User: What is the target, and where is its binding site?

Expert: It is a bacterial protein containing a ChrR-like cupin domain. The site spans several strands and the loops beside them, mixing charged side chains with aromatic and other nonpolar surface. All structures and binding outcomes here are computed, not measured.

User: This is the target sequence: MKPINPQDRRIANIHQANFTPFVYPDGVALGDAVLQLDDSRALGTGFHVYRMPPGMRTRGHRHNGHEQFLILEGELHENDGTILRAGDLVFYRDGTEHDSFTPNGCLLAVHIAAEETPIESL

The starting binder, a 69-residue minibinder, is: MTEQKRKHVDELIAYAESGKADLELLKIFRDKIQKYYDKEKKKGDEPSVAALSEALDRIEALIAKAEAA

Co-folded model of the target and the binder:
Amino acid sequence: MKPINPQDRRIANIHQANFTPFVYPDGVALGDAVLQLDDSRALGTGFHVYRMPPGMRTRGHRHNGHEQFLILEGELHENDGTILRAGDLVFYRDGTEHDSFTPNGCLLAVHIAAEETPIESL
Amino acid sequence: MTEQKRKHVDELIAYAESGKADLELLKIFRDKIQKYYDKEKKKGDEPSVAALSEALDRIEALIAKAEAA
């Protein structure tokens, strides 16, 4: 078994690391941020830890692949009225559309298979 | 104002009025509603401005109550 090469490993503690503020394609920043160690994928895709500030509502979007996440802290109110809390593990099948609101802020570990499609409010 | 923005304001107010929001959170919510108000006022959307003015009155009353406690 060969030794672990430090160049092949990245470590961050979610409580100590600096999160990267997320900037949307139109230049808007909502205060959400990501901790993503996988630099081979666009920011906000693949596996990352996602932080939402208190009072944030996500933009509506459609998944272009499966999404899975585990709520680590806080609560997340889905557009259908479902309230997700710390410890909830969630799976959204490819093609699902939703938006979310977090009154107290939320921290989640998430895998997003591909960039999501924005949905304009109707 | 878009339906998504109206939904957001309603969620902020509902949570604030539930009694679960502390003073700091109430001020965060108020600031978000104020930004919507300023934008709709710049657009001249008077129905939206009126609705947002009412929401601001409700959140400011909660802030005043929390500050007095």
């Amino acid at each position: 078994m060969k030794p672990i090469n430090p160049q092949d490993r990245r470590i961050a503690n979610i409580h100590q690391a600096n999160f990267t503020p997320f900037v949307y394609p139109d230049g808007v920043a909502l205060g959400d941020a990501v901790l993503q160690l996988d630099d081979s994928r666009a920011l906000g895709t693949g596996f990352h830890v996602y932080r939402m500030p208190p009072g944030m509502r996500t933009r509506g979007h459609r998944h272009n692949g499966h999404e899975q996440f585990l709520i680590l802290e806080g609560e997340l109110h889905e557009n259908d009225g479902t309230i997700l809390r710390a410890g909830d593990l969630v799976f959204y099948r490819d093609g699902t559309e939703h938006d979310s609101f977090t009154p107290n802020g939320c921290l989640l570990a998430v895998h997003i298979a591909a960039e999501e499609t924005p949905i304009e409010s109707l | 104002m878009t339906e998504q923005k109206r939904k957001h304001v309603d969620e902020l107010i509902a949570y604030a009025e539930s009694g679960k929001a502390d003073l700091e959170l109430l001020k965060i919510f108020r600031d978000k509603i104020q930004k919507y108000y300023d934008k709709e006022k710049k657009k001249g959307d008077e129905p939206s401005v009126a609705a947002l003015s009412e929401a601001l009155d409700r959140i400011e009353a909660l802030i005043a109550k929390a500050e007095a406690a």

How do they meet?

Expert: On the binder's first helix, K7 and E11 form salt bridges with the target's D99 and R57, respectively. Binder residues H8, E11 and L12 rest against target F101, while Y15 reaches target P103 and N104. From the second helix, L25, F29 and K32 cover the target's G55 and P103.

User: What happens with K7I and F29H?

Expert: Predicted binding is much weaker, with no reliable placement of the binder. Isoleucine cannot reproduce K7's salt bridge to target D99 or its hydrogen bond to the N79 backbone. Histidine is also more polar than the phenylalanine lying on target G55 and P103. Either loss could matter.

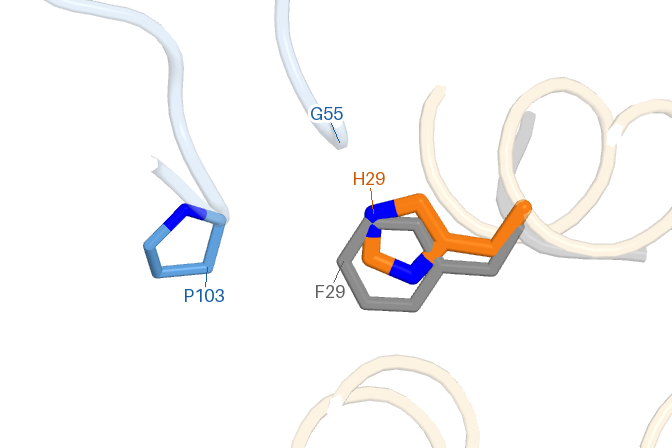
Binder mutation F29H near target G55 and P103, with the old side chain gray, the new one orange and target residues blue. Only one of the repeated predictions is pictured each time, with dashes for its possible hydrogen bonds; the text counts only contacts that most of the models share.

User: What about E11Y with L25M?

Expert: Computed binding goes down sharply, and no dependable pose emerges. Tyrosine removes the charge that paired with target R57, while methionine replaces the leucine touching target P103 with a more flexible chain.

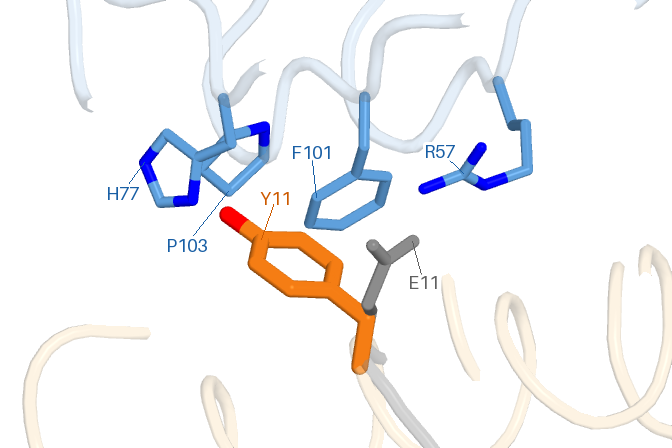
E11Y overlaid on the earlier pose, with target R57, H77, F101 and P103.

User: And E11Y alone?

Expert: Predicted affinity again falls steeply, so this mutation is damaging even without L25M. The binder's position becomes uncertain. A ring could in principle pack against target F101, but it apparently cannot substitute for the glutamate's salt bridge to R57.

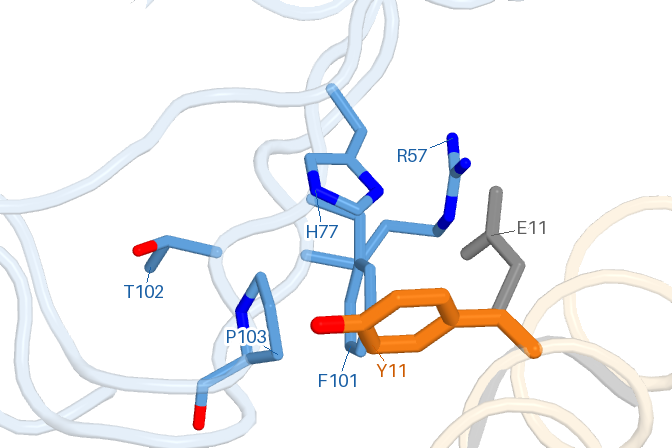
E11Y overlaid on the earlier pose, beside target R57, F101 and P103.

User: How do K7S and K32E fare?

Expert: The pair is predicted to be very harmful, leaving no clear binding mode. Serine is short and uncharged, so it gives up K7's pairing with target D99. K32E reverses the charge of a side chain resting on target G55. Their effects cannot be separated here.

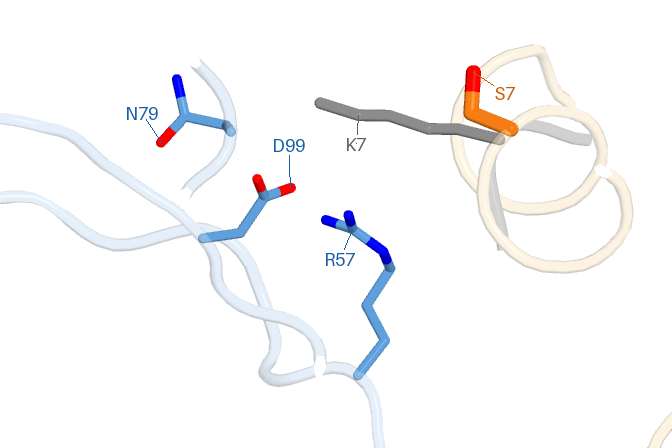
K7S overlaid on the earlier pose, with target R57, N79 and D99.

User: What do E11R and L25K do?

Expert: Predicted affinity is far lower, and the complex has no trustworthy arrangement. Arginine puts a positive charge where E11 paired with target R57, which plausibly turns attraction into repulsion. Lysine also brings charge to the binder's nonpolar contact with target P103.

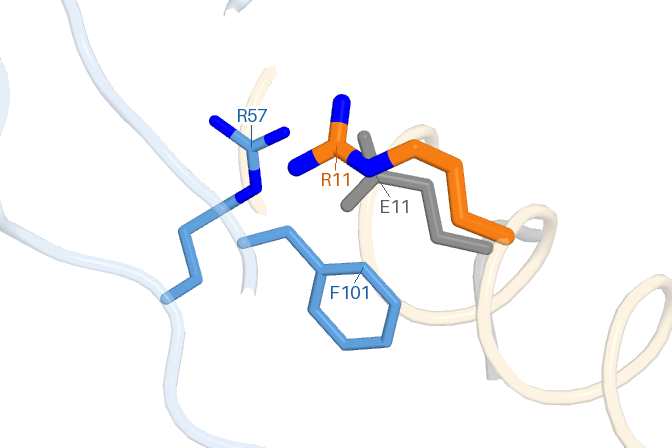
E11R overlaid on the earlier pose, near target R57 and F101.

User: What about K5R with F29Y?

Expert: Predicted binding is stronger, and this variant becomes the working design. Y29 keeps the ring contact with target G55 and P103 and adds a hydrogen bond to the P103 backbone, which its hydroxyl makes possible. Binder position 5 has no lasting target contact as either lysine or arginine. The tyrosine is thus the likelier cause, although neither mutation appears alone.

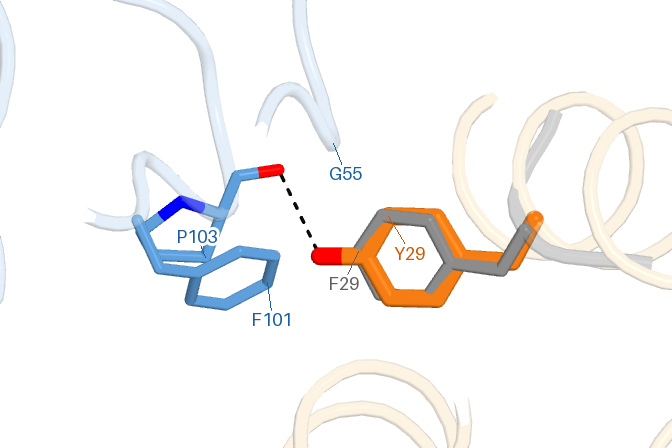
F29Y with target G55, F101 and P103.

User: What happens with H8N and K32E?

Expert: Computed binding drops far below that of the working design, with no convincing pose. H8 hydrogen-bonds to the target's G55 backbone and lies against R57 and F101. Asparagine can hydrogen-bond but lacks the ring, which may cost packing. The charge reversal at binder position 32 could also contribute.

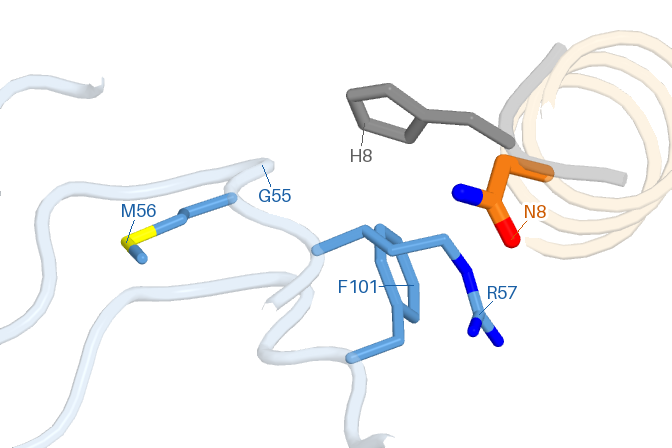
H8N overlaid on the earlier pose, with target G55, M56, R57 and F101.

User: And I28N together with K32T?

Expert: Predicted affinity is lower. Binder position 28 only grazes target P54 before and after, whereas T32 loses the contact that lysine made with G55. Threonine's shorter reach is a reasonable explanation, though asparagine might also destabilize the binder's helix.

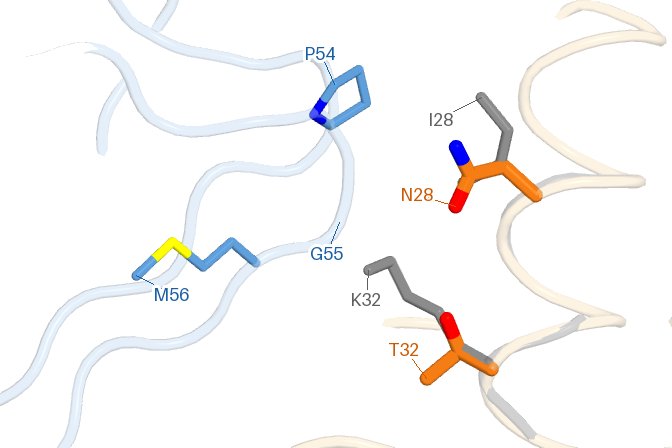
K32T and I28N near target P54, G55 and M56.

User: How do Y29H and K32S fare?

Expert: They are predicted to be very harmful, and the binder finds no reliable position. Both alter side chains covering target G55. Histidine is shorter than tyrosine and may miss its hydrogen bond to the P103 backbone, while serine lacks lysine's length. Either could loosen the second helix's hold.

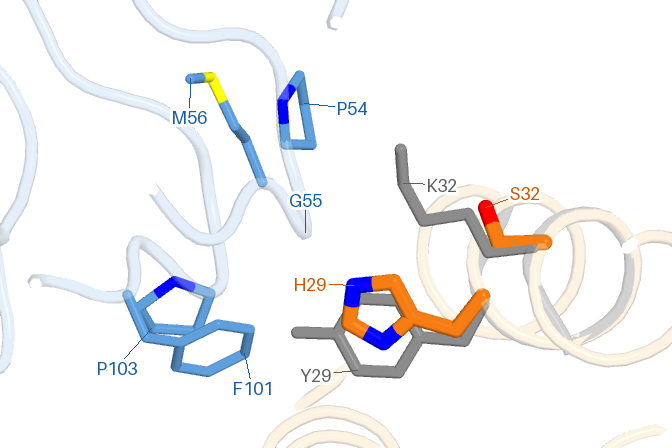
Y29H and K32S overlaid on the earlier pose, with target G55, F101 and P103.

User: What do E11M and Y15E do?

Expert: Predicted binding is much weaker, with the pose unresolved. Methionine cannot form the salt bridge to target R57. Glutamate removes the Y15 ring, which lay on target P103 while the residue hydrogen-bonded to N104. It also brings negative charge toward target E75, another possible penalty.

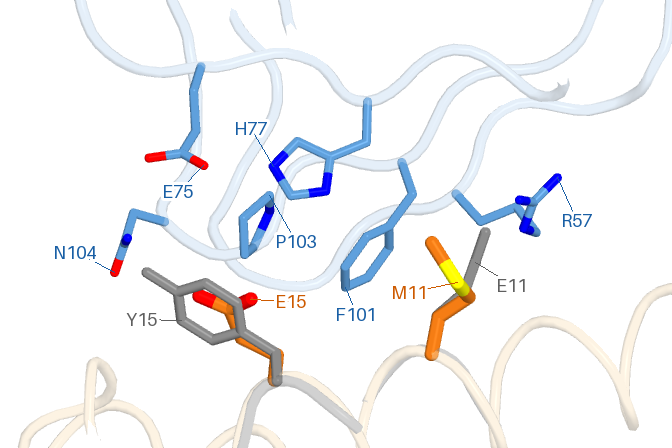
E11M and Y15E overlaid on the earlier pose, with target R57, E75, F101, P103 and N104.

User: What about Q4Y?

Expert: Predicted affinity rises greatly, and this variant is now the working design, retaining K5R and F29Y. The binder's glutamine touched and hydrogen-bonded to target E120. Tyrosine spreads across target R57, R59, E120 and L122 and hydrogen-bonds to the R57 backbone. Its broad ring probably suits the flat arginine groups and the nonpolar parts of these long side chains.

Nearby, binder T2 now touches target L122, and K7 switches its salt bridge from D99 to E120. Binder E11 ends up near the like-charged D99, an apparently tolerable cost.

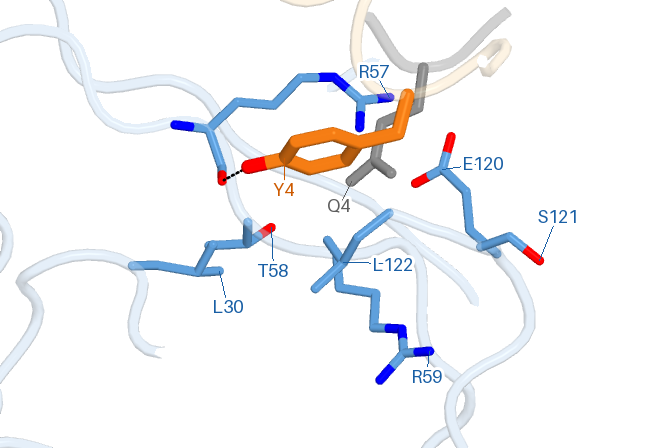
Q4Y among target R57, R59, E120 and L122.

User: And Y15K?

Expert: Computed binding goes down steeply, and no clear pose remains. In the working design, Y15 sits against target H77 and P103 and hydrogen-bonds to N104. A flexible, charged lysine offers no comparable flat surface, which suggests that the ring matters here.

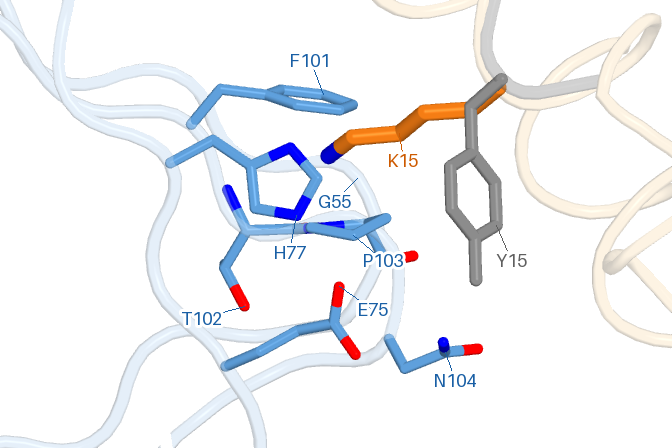
Y15K overlaid on the earlier pose, with target E75, H77, P103 and N104.

User: What happens with K7E and L62E?

Expert: Predicted affinity is much lower, with the binder's placement in doubt. K7 lies against target R57 despite their like charges, and pairs with E120. Glutamate might suit R57, but it would face the acidic E120 and D99. L62, on the binder's third helix, makes no sustained target contact, though a charge there could disturb the fold.

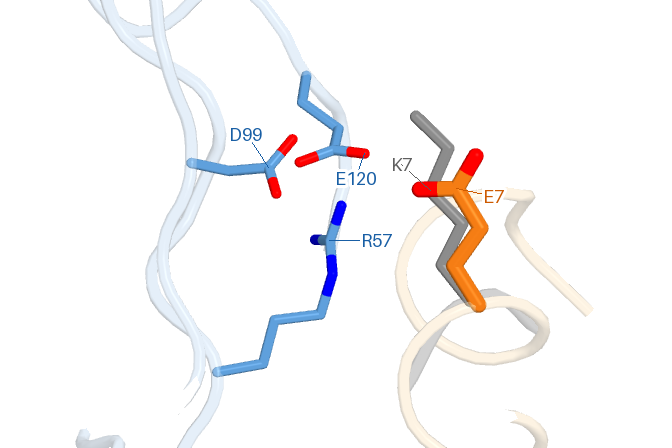
K7E overlaid on the earlier pose, with target R57, D99 and E120.

User: How do L12I and L25E fare?

Expert: Predicted binding is far weaker, and the binder adopts a different pose. L12 lay on target G55 and F101, but I12 touches P21 instead, and E25 loses the leucine's contact with P103. Charge beside the proline or isoleucine's different branching might dislodge the binder, but the contacts do not say which.

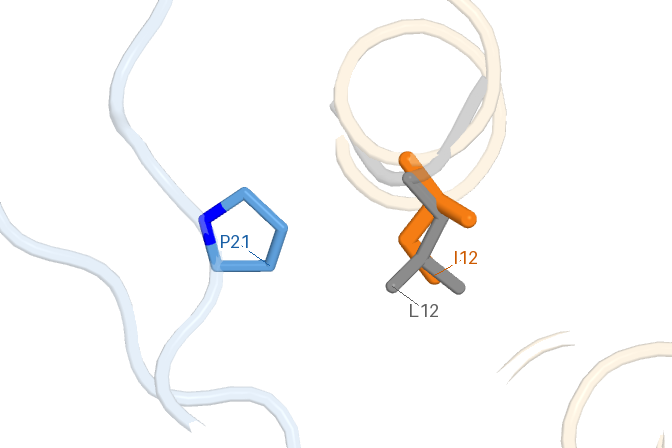
L12I near target P21, with the old binder overlaid on the new pose.

User: What does Y4E do?

Expert: Predicted affinity falls sharply. Glutamate merely brushes target T58, R59 and G60, losing the tyrosine's broad packing and its hydrogen bond to the R57 backbone. The binder's T2 contact with L122 and K7 salt bridge with E120 disappear too. Even with arginines nearby, negative charge seems a poor replacement for the ring.

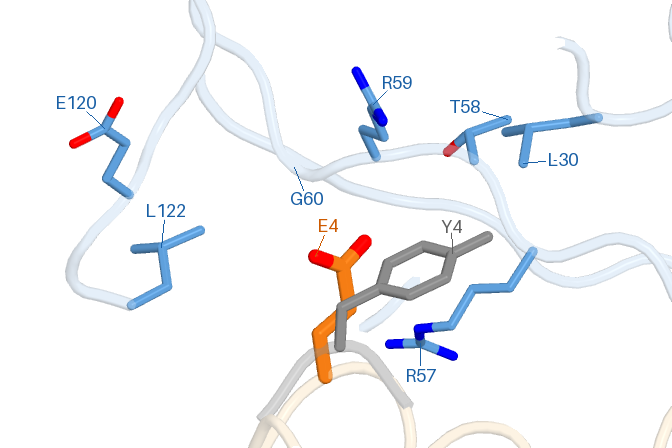
Y4E with target R57, T58, R59, G60, E120 and L122.

User: What about H8F with Y15K?

Expert: The combination is predicted to be very harmful and gives no dependable pose. Phenylalanine keeps a ring for target R57 and F101 but cannot make histidine's hydrogen bond to the G55 backbone. Since Y15K alone already causes a large predicted loss, this says little about H8F itself.

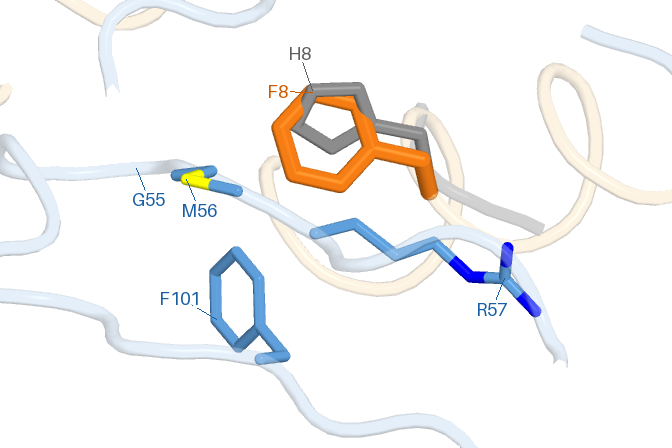
H8F overlaid on the earlier pose, with target G55, M56, R57 and F101.

User: And Y4S with I28V?

Expert: Computed binding goes down a long way. Serine keeps a hydroxyl but hardly reaches target R57 and E120. Binder K7 returns from E120 to D99, and Y15 loses touch with target H77. V28 skims target P54 just as isoleucine did, so the missing ring is the likelier cause.

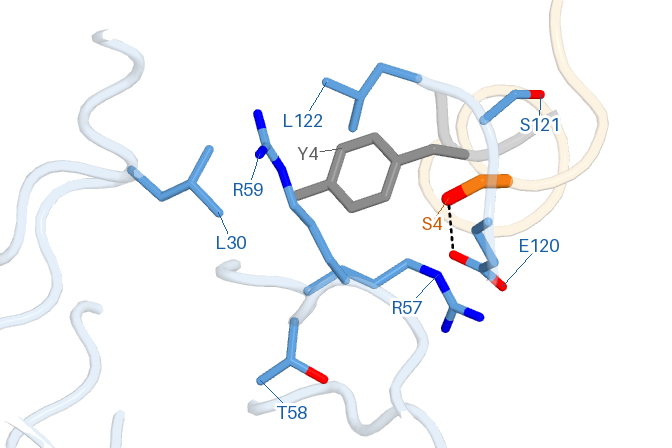
Y4S with target R57, R59, E120 and L122.

User: Which design comes out best?

Expert: The working design carrying Q4Y, K5R and F29Y. Its predicted binding is much stronger than the starting binder's, and its interface is modelled with confidence. Its sequence is: MTEYRRKHVDELIAYAESGKADLELLKIYRDKIQKYYDKEKKKGDEPSVAALSEALDRIEALIAKAEAA

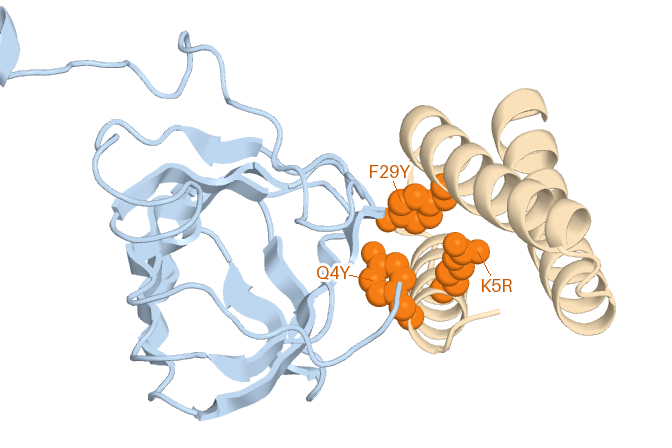
The final complex, with the target pale blue, the binder pale orange and side chains that differ from the start as orange spheres.

User: What does this target want from a binder?

Expert: The predictions favor aromatic rings that combine packing with hydrogen bonding. The clearest cases are binder Y4, against target R57, R59, E120 and L122, and Y15, against H77, P103 and N104. They also favor glutamate at binder position 11, pairing with target R57. Single mutations support all three.

Evidence elsewhere comes from paired mutations and is less certain. It favors binder Y29 and H8 for bonding to the target backbone at P103 and G55, a positive K7 near E120 and D99, leucines at 12 and 25 over F101 and P103, and a long K32 reaching G55.

The predictions argue against small or acidic residues at binder position 4, swapping the ring at 15 for a charged chain, and removing the acid at 11. More tentatively, they disfavor charge at 25 and shorter side chains over target G55.